Student: What is the target, and where is its binding site?

Tutor: It is a MerR-family DNA-binding transcriptional regulator from Bacillaceae, possibly just one domain. The site is mostly helical, with some loop residues. All structures and outcomes here are computed, not measured.

Student: The target sequence is: MRIGEFIQVVHSTKDTVRHYEELGLIVPKRDSSYRSYQQKDVQDFQAIKEMQSLGLTLKEVQTFFEMKRTNGCGSDQLLQGVKLKLEKKRLEIQEQEKELKNKRLQVEGLISSLDRL

The starting binder, a nanobody numbered sequentially along its chain, is: EVQLVESGGGLVQAGGSLRLSCAASGRTNLISYMGWFRQAPGKERTFVARINLGDGSTYYADSVKGRFTISRDNAKNTVYLQMNSLKPEDTAIYYCAAPSGLLSWFGDSYWGQGTQVTVSS

The predicted pose of the binder on its target:
């Protein structure tokens, strides 16, 4: 499919797709005069969006793509490496949860102080 | 997390039938497909059947087409494998699997514990 159909299928924009191409995350086939996007590119695009929705940076996403390319899909090396990096992300998210909880309590305290007026 | 629990395995004579069940629990909104794999002794795990939980479309391995039927009960988060005209070569541990988008992209799935099916001649 061409870029116009691809952006509709993945619910995105031309600029986003081009950015992922520049990063080497999406590598469409060249069909003489145009880029041809395949089902693999749809699956790769969806994986990028899912990883970002979990709070992974594009740099971290590039690392996962490289690990998959180097270690092979479904290999023990890939799955163990992915698990380790996701454990790190989980700890980062847990720290952010603690920070947000403390901020929420501070805001609640300020609200309570204003209610006395 | 998704937990998958299989049931319905057992011993049956050739030509007989069994129905396997797989109940999904936990964050079941994370799964789009459920399916069955089987592993005979000393062999690798092989695909049996899969169903799309959204539209109900099915896909079968050639070795089971016409004999096995996968179905779903979305209200119970359960899929079934009806196995008819069983053969000794169907003897295996049957595993329920639920690939998720990102896990399947890495080449993995949620897996159940397995249920033994033994077909005697």
């Amino acid at each position: 499919m061409r870029i116009g159909e691809f952006i509709q299928v993945v619910h995105s924009t031309k600029d986003t797709v081009r950015h992922y191409e520049e990063l080497g995350l999406i590598v469409p086939k060249r069909d003489s005069s145009y880029r041809s996007y395949q089902q693999k590119d749809v699956q790769d695009f969806q994986a990028i969006k899912e990883m970002q929705s979990l709070g992974l940076t594009l740099k971290e996403v590039q690392t996962f793509f490289e690990m998959k390319r180097t270690n092979g899909c479904g290999s023990d090396q890939l799955l163990q490496g992915v698990k380790l990096k996701l454990e790190k992300k989980r700890l980062e998210i847990q720290e952010q949860e603690k920070e947000l909880k403390n901020k929420r309590l501070q805001v609640e305290g300020l609200i309570s102080s204003l209610d006395r007026l | 997390e998704v937990q998958l629990v299989e049931s319905g395995g057992g011993l049956v004579q050739a030509g007989g039938s069994l129905r396997l069940s797989c109940a999904a629990s936990g964050r079941t909104n994370l799964i789009s497909y459920m399916g069955w794999f089987r592993q005979a002794p000393g062999k690798e795990r092989t695909f049996v059947a899969r169903i799309n939980l959204g539209d109900g479309s099915t896909y079968y391995a050639d070795s089971v087409k016409g004999r096995f039927t996968i179905s779903r009960d979305n209200a119970k988060n359960t899929v079934y494998l009806q196995m008819n005209s069983l053969k000794p070569e169907d003897t295996a541990i049957y595993y329920c699997a639920a690939p998720s988008g990102l896990l399947s992209w890495f080449g993995d799935s949620y897996w159940g514990q397995g249920t033994q099916v033994t077909v005697s001649s």

Does the binder mutation F106→I, in CDR3, hurt binding?

Tutor: Yes, it is predicted to hurt. This trades an aromatic ring for a smaller, branched side chain. Neither the start nor the variant docks convincingly, so contacts cannot tell us why.

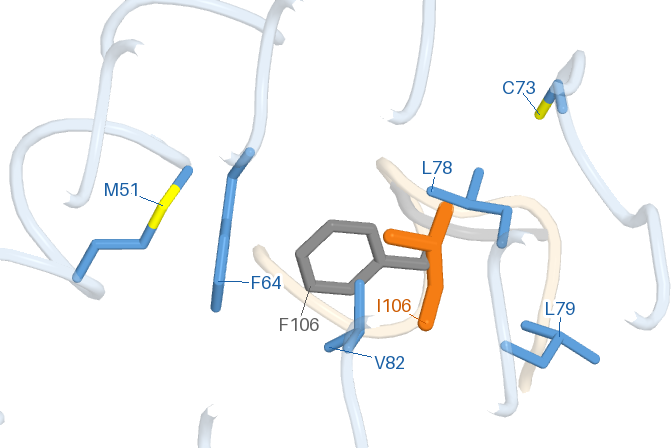
F106→I near target L78, L79 and V82, with the old side chain gray, the new one orange and target residues blue. Throughout, dashed lines are the polar contacts of just the one model drawn; some don't hold up in repeat predictions, and the text doesn't count them.

Student: Should L102→D, also in CDR3, be considered a gain-of-binding variant?

Tutor: No, it loses predicted binding. A hydrophobic side chain becomes acidic, but the placement remains too uncertain to interpret.

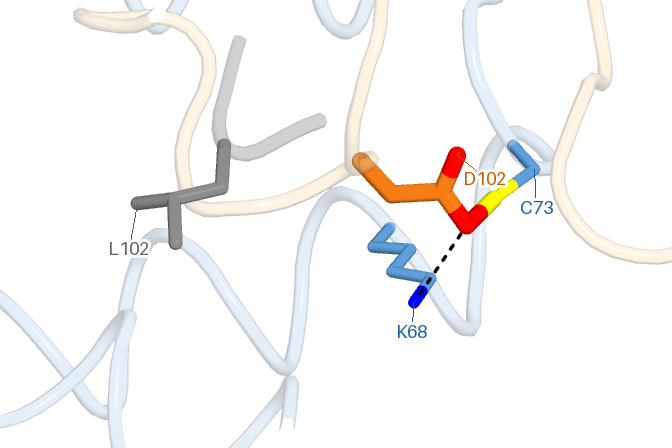
L102→D near target K68 and C73, with the old binder laid onto the new pose.

Student: Is binding diminished in the G101→Y + L102→K + F106→I variant?

Tutor: Yes, the prediction has it diminished. With no reliable pose, I cannot single out any of these CDR3 mutations.

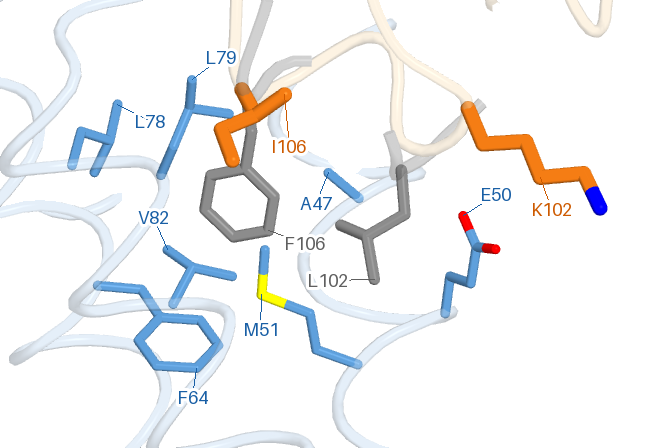
F106→I and L102→K near target E50, M51, L78 and V82.

Student: If L102→R were the only difference from the baseline, would binding remain the same?

Tutor: No, it is expected to decrease, again without a trustworthy pose. Both charges fare worse than leucine, which may mean this position prefers a nonpolar side chain. The start remains the baseline.

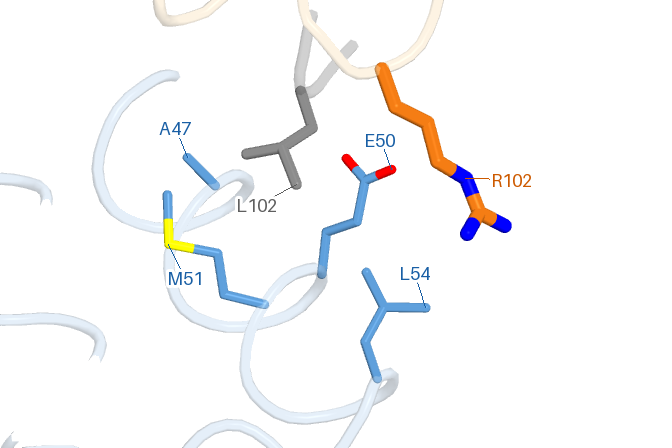
L102→R near target A47, E50, M51 and L54.

Student: Would P99→A + F106→I + D108→L, all in CDR3, hurt how this binder sticks?

Tutor: No, it should help, and this becomes the baseline. A credible pose emerges. The binder's I106 nestles against target L78 and L79 and makes a backbone-to-backbone hydrogen bond with G74. Binder L108 also rests on L79, while A99 makes no lasting contact.

Leucine plausibly suits that greasy patch better than aspartate, and removing proline may let the loop reshape. Since F106→I alone fared worse, its context matters, but the credit belongs to the combination.

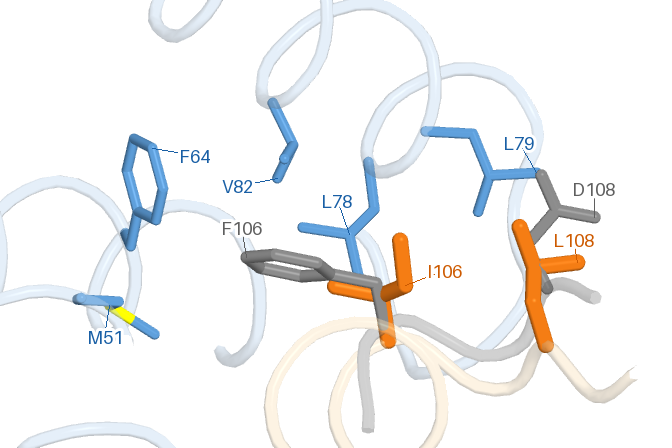
F106→I and D108→L near target L78, L79 and V82.

Student: Can you tell me whether Y59→I, in CDR2, improves or worsens binding?

Tutor: Neither; it looks neutral in the prediction. The tyrosine lies against target Q39, whereas isoleucine only grazes Q39 and V42. That packing seems to contribute little, and the baseline keeps Y59.

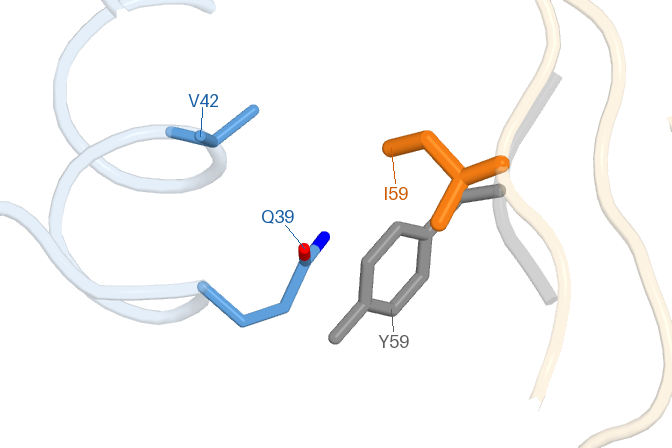
Y59→I beside target Q39 and V42.

Student: Does G101→F hurt binding?

Tutor: No, it is predicted to help, and it joins the baseline. The glycine offers a backbone hydrogen bond to target E50. Phenylalanine keeps that bond and lays its ring against Q46 and E50, polar residues whose carbon stems can support packing. Binder I106 also reaches target V82. The extra packing probably outweighs the loss of binder Y33's hydrogen bond to Q46.

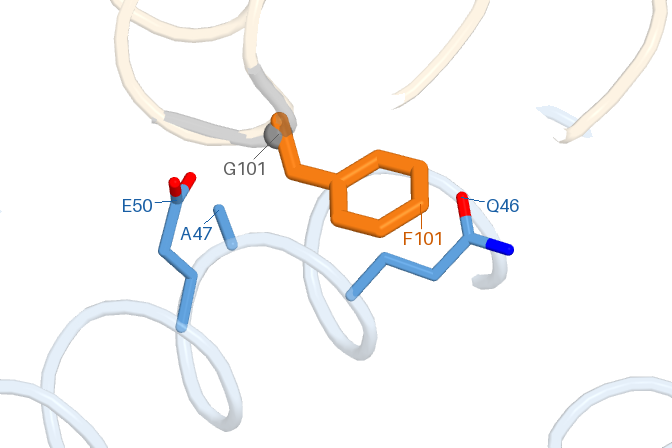
G101→F beside target Q46, A47 and E50.

Student: Should S32→T + D55→N + G107→N, one in each CDR, be considered a gain-of-binding variant?

Tutor: No, it loses predicted binding. Binder position 32 still just brushes target E50, and 55 still hydrogen-bonds to H11. N107 presses on target C73, where glycine only skimmed C73 and G74, and binder L102 gains packing on E50. However, I106 loses its backbone bond to G74. That is a possible cause, though these mutations come together.

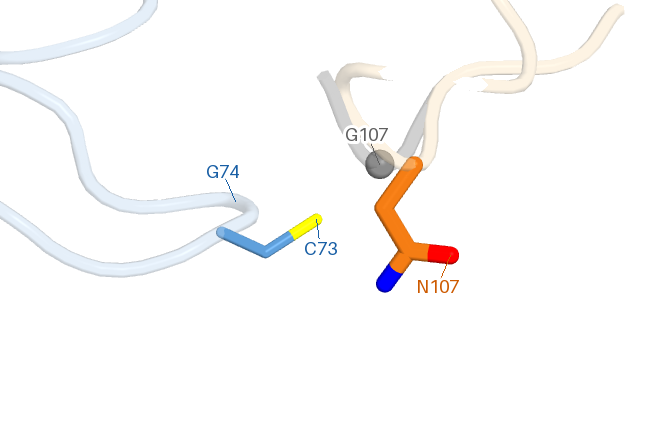
G107→N beside target C73 and G74.

Student: Is binding diminished in the CDR3 variant S100→T?

Tutor: Yes, computed binding is diminished. Threonine hydrogen-bonds to target E50, which serine only grazes in this baseline, and binder L102 gains packing there, while binder Y59 comes off target Q39. Loosening that contact mattered little in Y59→I, so the contacts do not explain this well.

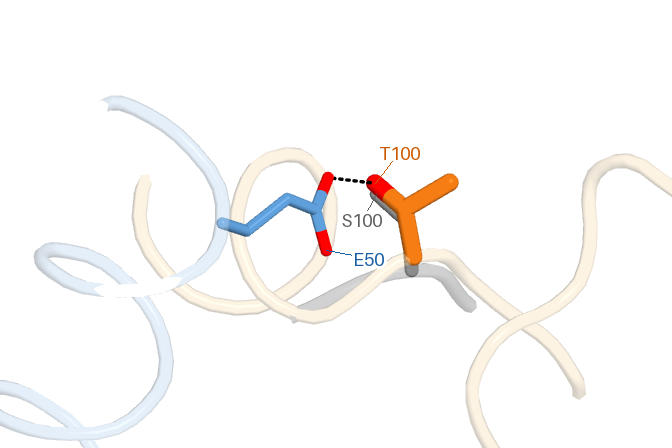
S100→T beside target E50.

Student: If G107→V were the only difference from the baseline, would binding remain the same?

Tutor: No, it is predicted to decrease. Like asparagine, valine gains packing on target C73 while binder I106 loses its backbone bond to G74. The repeat suggests that glycine's small size or flexibility lets the two backbones meet.

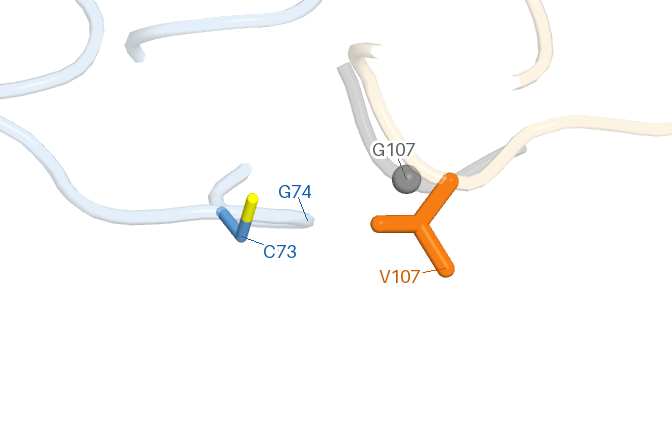
G107→V beside target C73 and G74.

Student: Would Y33→L, in CDR1, hurt how this binder sticks?

Tutor: No, it should help, and it is carried forward. Neither side chain holds a steady contact with the target. Binder L102 gains packing on target E50, but that also happened in variants that fared worse. The benefit may be indirect, perhaps through how the binder's loops fit together.

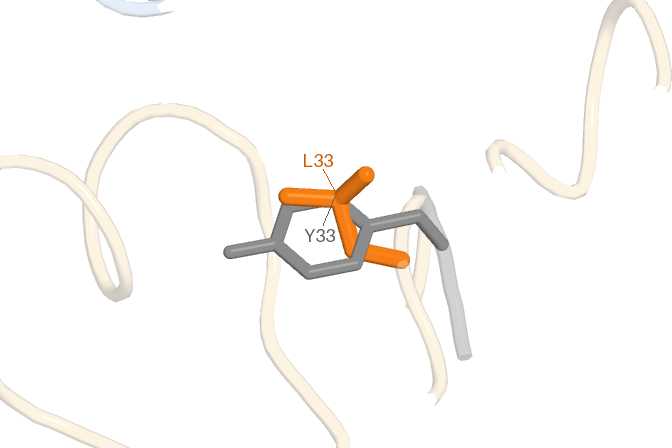
Y33→L, with no target residue close enough to be drawn.

Student: Can you tell me whether S32→E + D55→G + F101→L improves or worsens binding?

Tutor: It greatly worsens predicted binding. Glycine gives up binder D55's hydrogen bond and packing with target H11. E32, unlike the serine, brushes target E50, bringing like charges close. L101 keeps the phenylalanine's contacts, but binder L102 no longer packs against E50. Any of these could contribute.

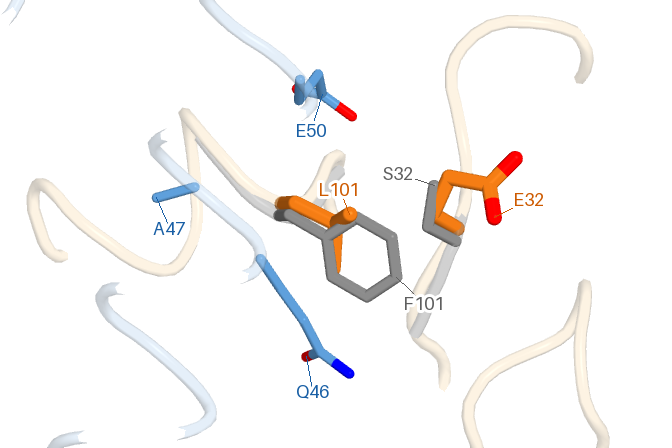
F101→L and S32→E near target Q46, A47 and E50.

Student: Does F101→R hurt binding?

Tutor: Yes, it is predicted to hurt badly. Arginine keeps the packing on target Q46 and E50 and the backbone bond to E50, and even adds a hydrogen bond to Q46. Binder L102 loses its packing on E50. Perhaps a flexible, charged chain is costlier to pin down and strip of water than a flat ring.

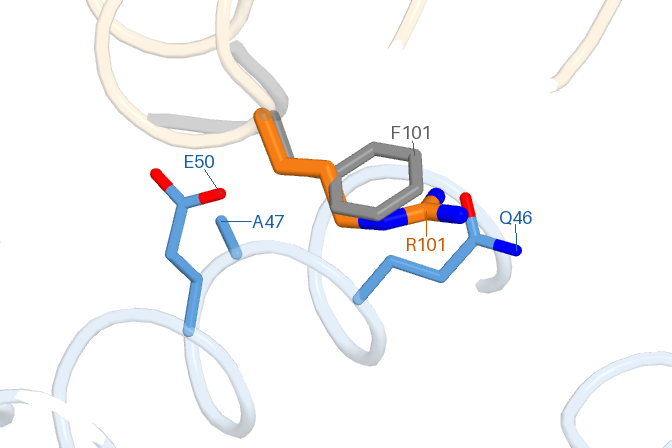
F101→R beside target Q46, A47 and E50.

Student: Should I106→H be considered a gain-of-binding variant?

Tutor: No, it loses a great deal of predicted binding. Isoleucine sits against target L78, L79 and V82, with its backbone bonded to G74. With histidine, the binder no longer settles into a reliable pose. A polar ring probably fits poorly among those hydrocarbon side chains.

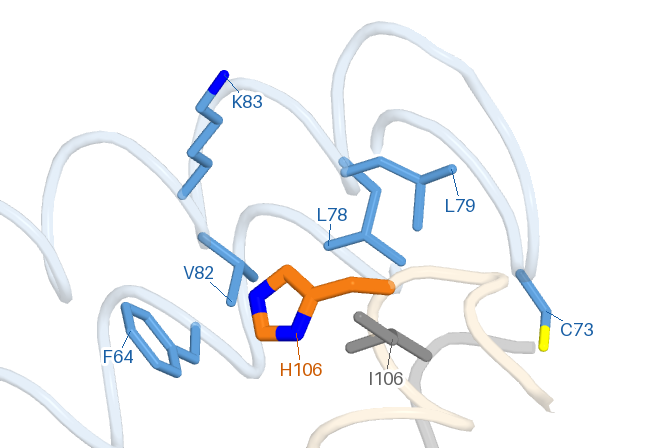
I106→H near target L78, L79 and V82, with the variant laid onto the earlier design's pose.

Student: Is binding diminished in the I106→L variant?

Tutor: No, modelled binding is essentially undiminished. Leucine preserves the bond to target G74 and the packing on L78, L79 and V82. Aliphatic character seems to matter more than exact branching. The baseline keeps isoleucine.

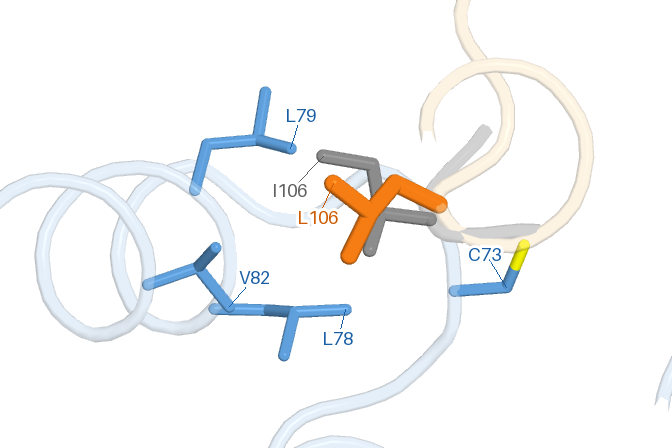
I106→L beside target C73, L78, L79 and V82.

Student: If R50→I + F101→P + L108→G were the only differences from the baseline, would binding remain the same?

Tutor: No, it is expected to fall sharply. The binder's R50, in CDR2, hydrogen-bonds to target Q39, which isoleucine cannot do. Proline still touches target Q46 but loses the packing on E50 and, lacking an amide hydrogen, plausibly cannot make the backbone bond, which also disappears. G108 no longer reaches target L79, and binder D55 loses its bond to H11. The blame cannot be divided among these losses.

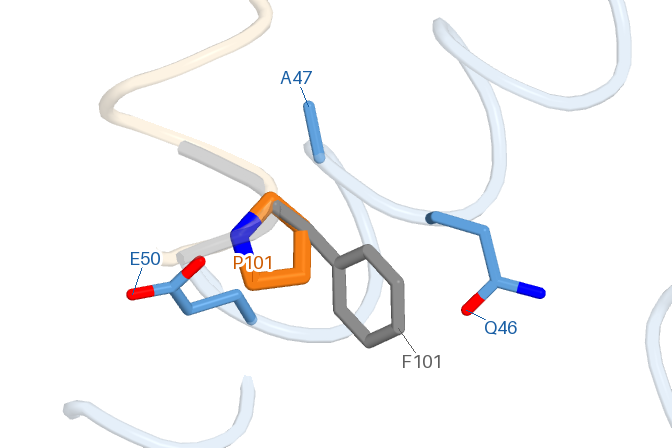
F101→P beside target Q46, A47 and E50.

Student: Would F101→W + L102→M + L108→F hurt how this binder sticks?

Tutor: Yes, it is predicted to hurt severely. The backbone bonds from binder 101 and 102 to target E50 survive, but the packing shifts. W101 covers target Q43, Q46 and A47 instead of Q46 and E50, M102 meets M51 and F64 instead of E50 and M51, and F108 leaves L79.

Binder S32 gains a hydrogen bond to E50. The backbone bond with target G74 passes from binder I106 to W105, which loses its own backbone bond to K68. Together, the bulkier residues may push the loop out of place.

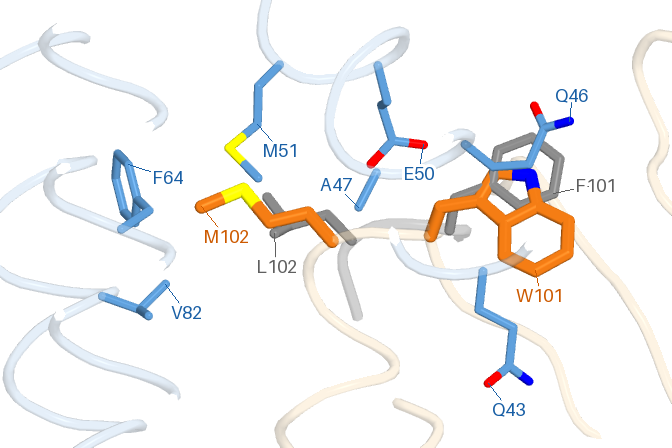
L102→M and F101→W near target Q43, Q46, E50, M51 and F64.

Student: Which design is best overall?

Tutor: The one carrying Y33→L + P99→A + G101→F + F106→I + D108→L. Its predicted binding is far better than the start's, and its interface is modelled with confidence.

Its sequence is: EVQLVESGGGLVQAGGSLRLSCAASGRTNLISLMGWFRQAPGKERTFVARINLGDGSTYYADSVKGRFTISRDNAKNTVYLQMNSLKPEDTAIYYCAAASFLLSWIGLSYWGQGTQVTVSS

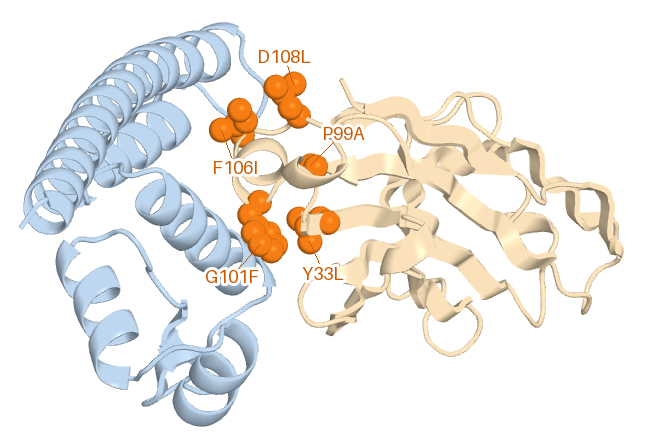
The final complex, with the target pale blue, the binder pale orange and side chains that differ from the start as orange spheres.

Student: So what does this target want from a binder?

Tutor: The predictions favor a hydrophobic CDR3 held by backbone hydrogen bonds. Binder F101 lays a ring on target Q46 and E50, and L102 offers a nonpolar chain to E50 and M51. Both backbones bond to E50, as does binder S100 in the final model. Binder W105, though never varied, spans target A47, M51, F64, F65 and K68 and hydrogen-bonds to D44 and K68.

The target's L78, L79 and V82 patch favors isoleucine or leucine at binder 106, with L108 alongside and glycine at 107 apparently preserving the bond to target G74. Outside CDR3, binder R50 and D55 supply polar partners for target Q39 and H11, 59 tolerates isoleucine, and 33 does better as leucine.

The predictions argue against arginine at 101, charge at 102, histidine at 106, threonine at 100, side chains at 107, and enlarging 101, 102 and 108 together. An added contact is no guarantee of better predicted binding, especially when it displaces an existing one.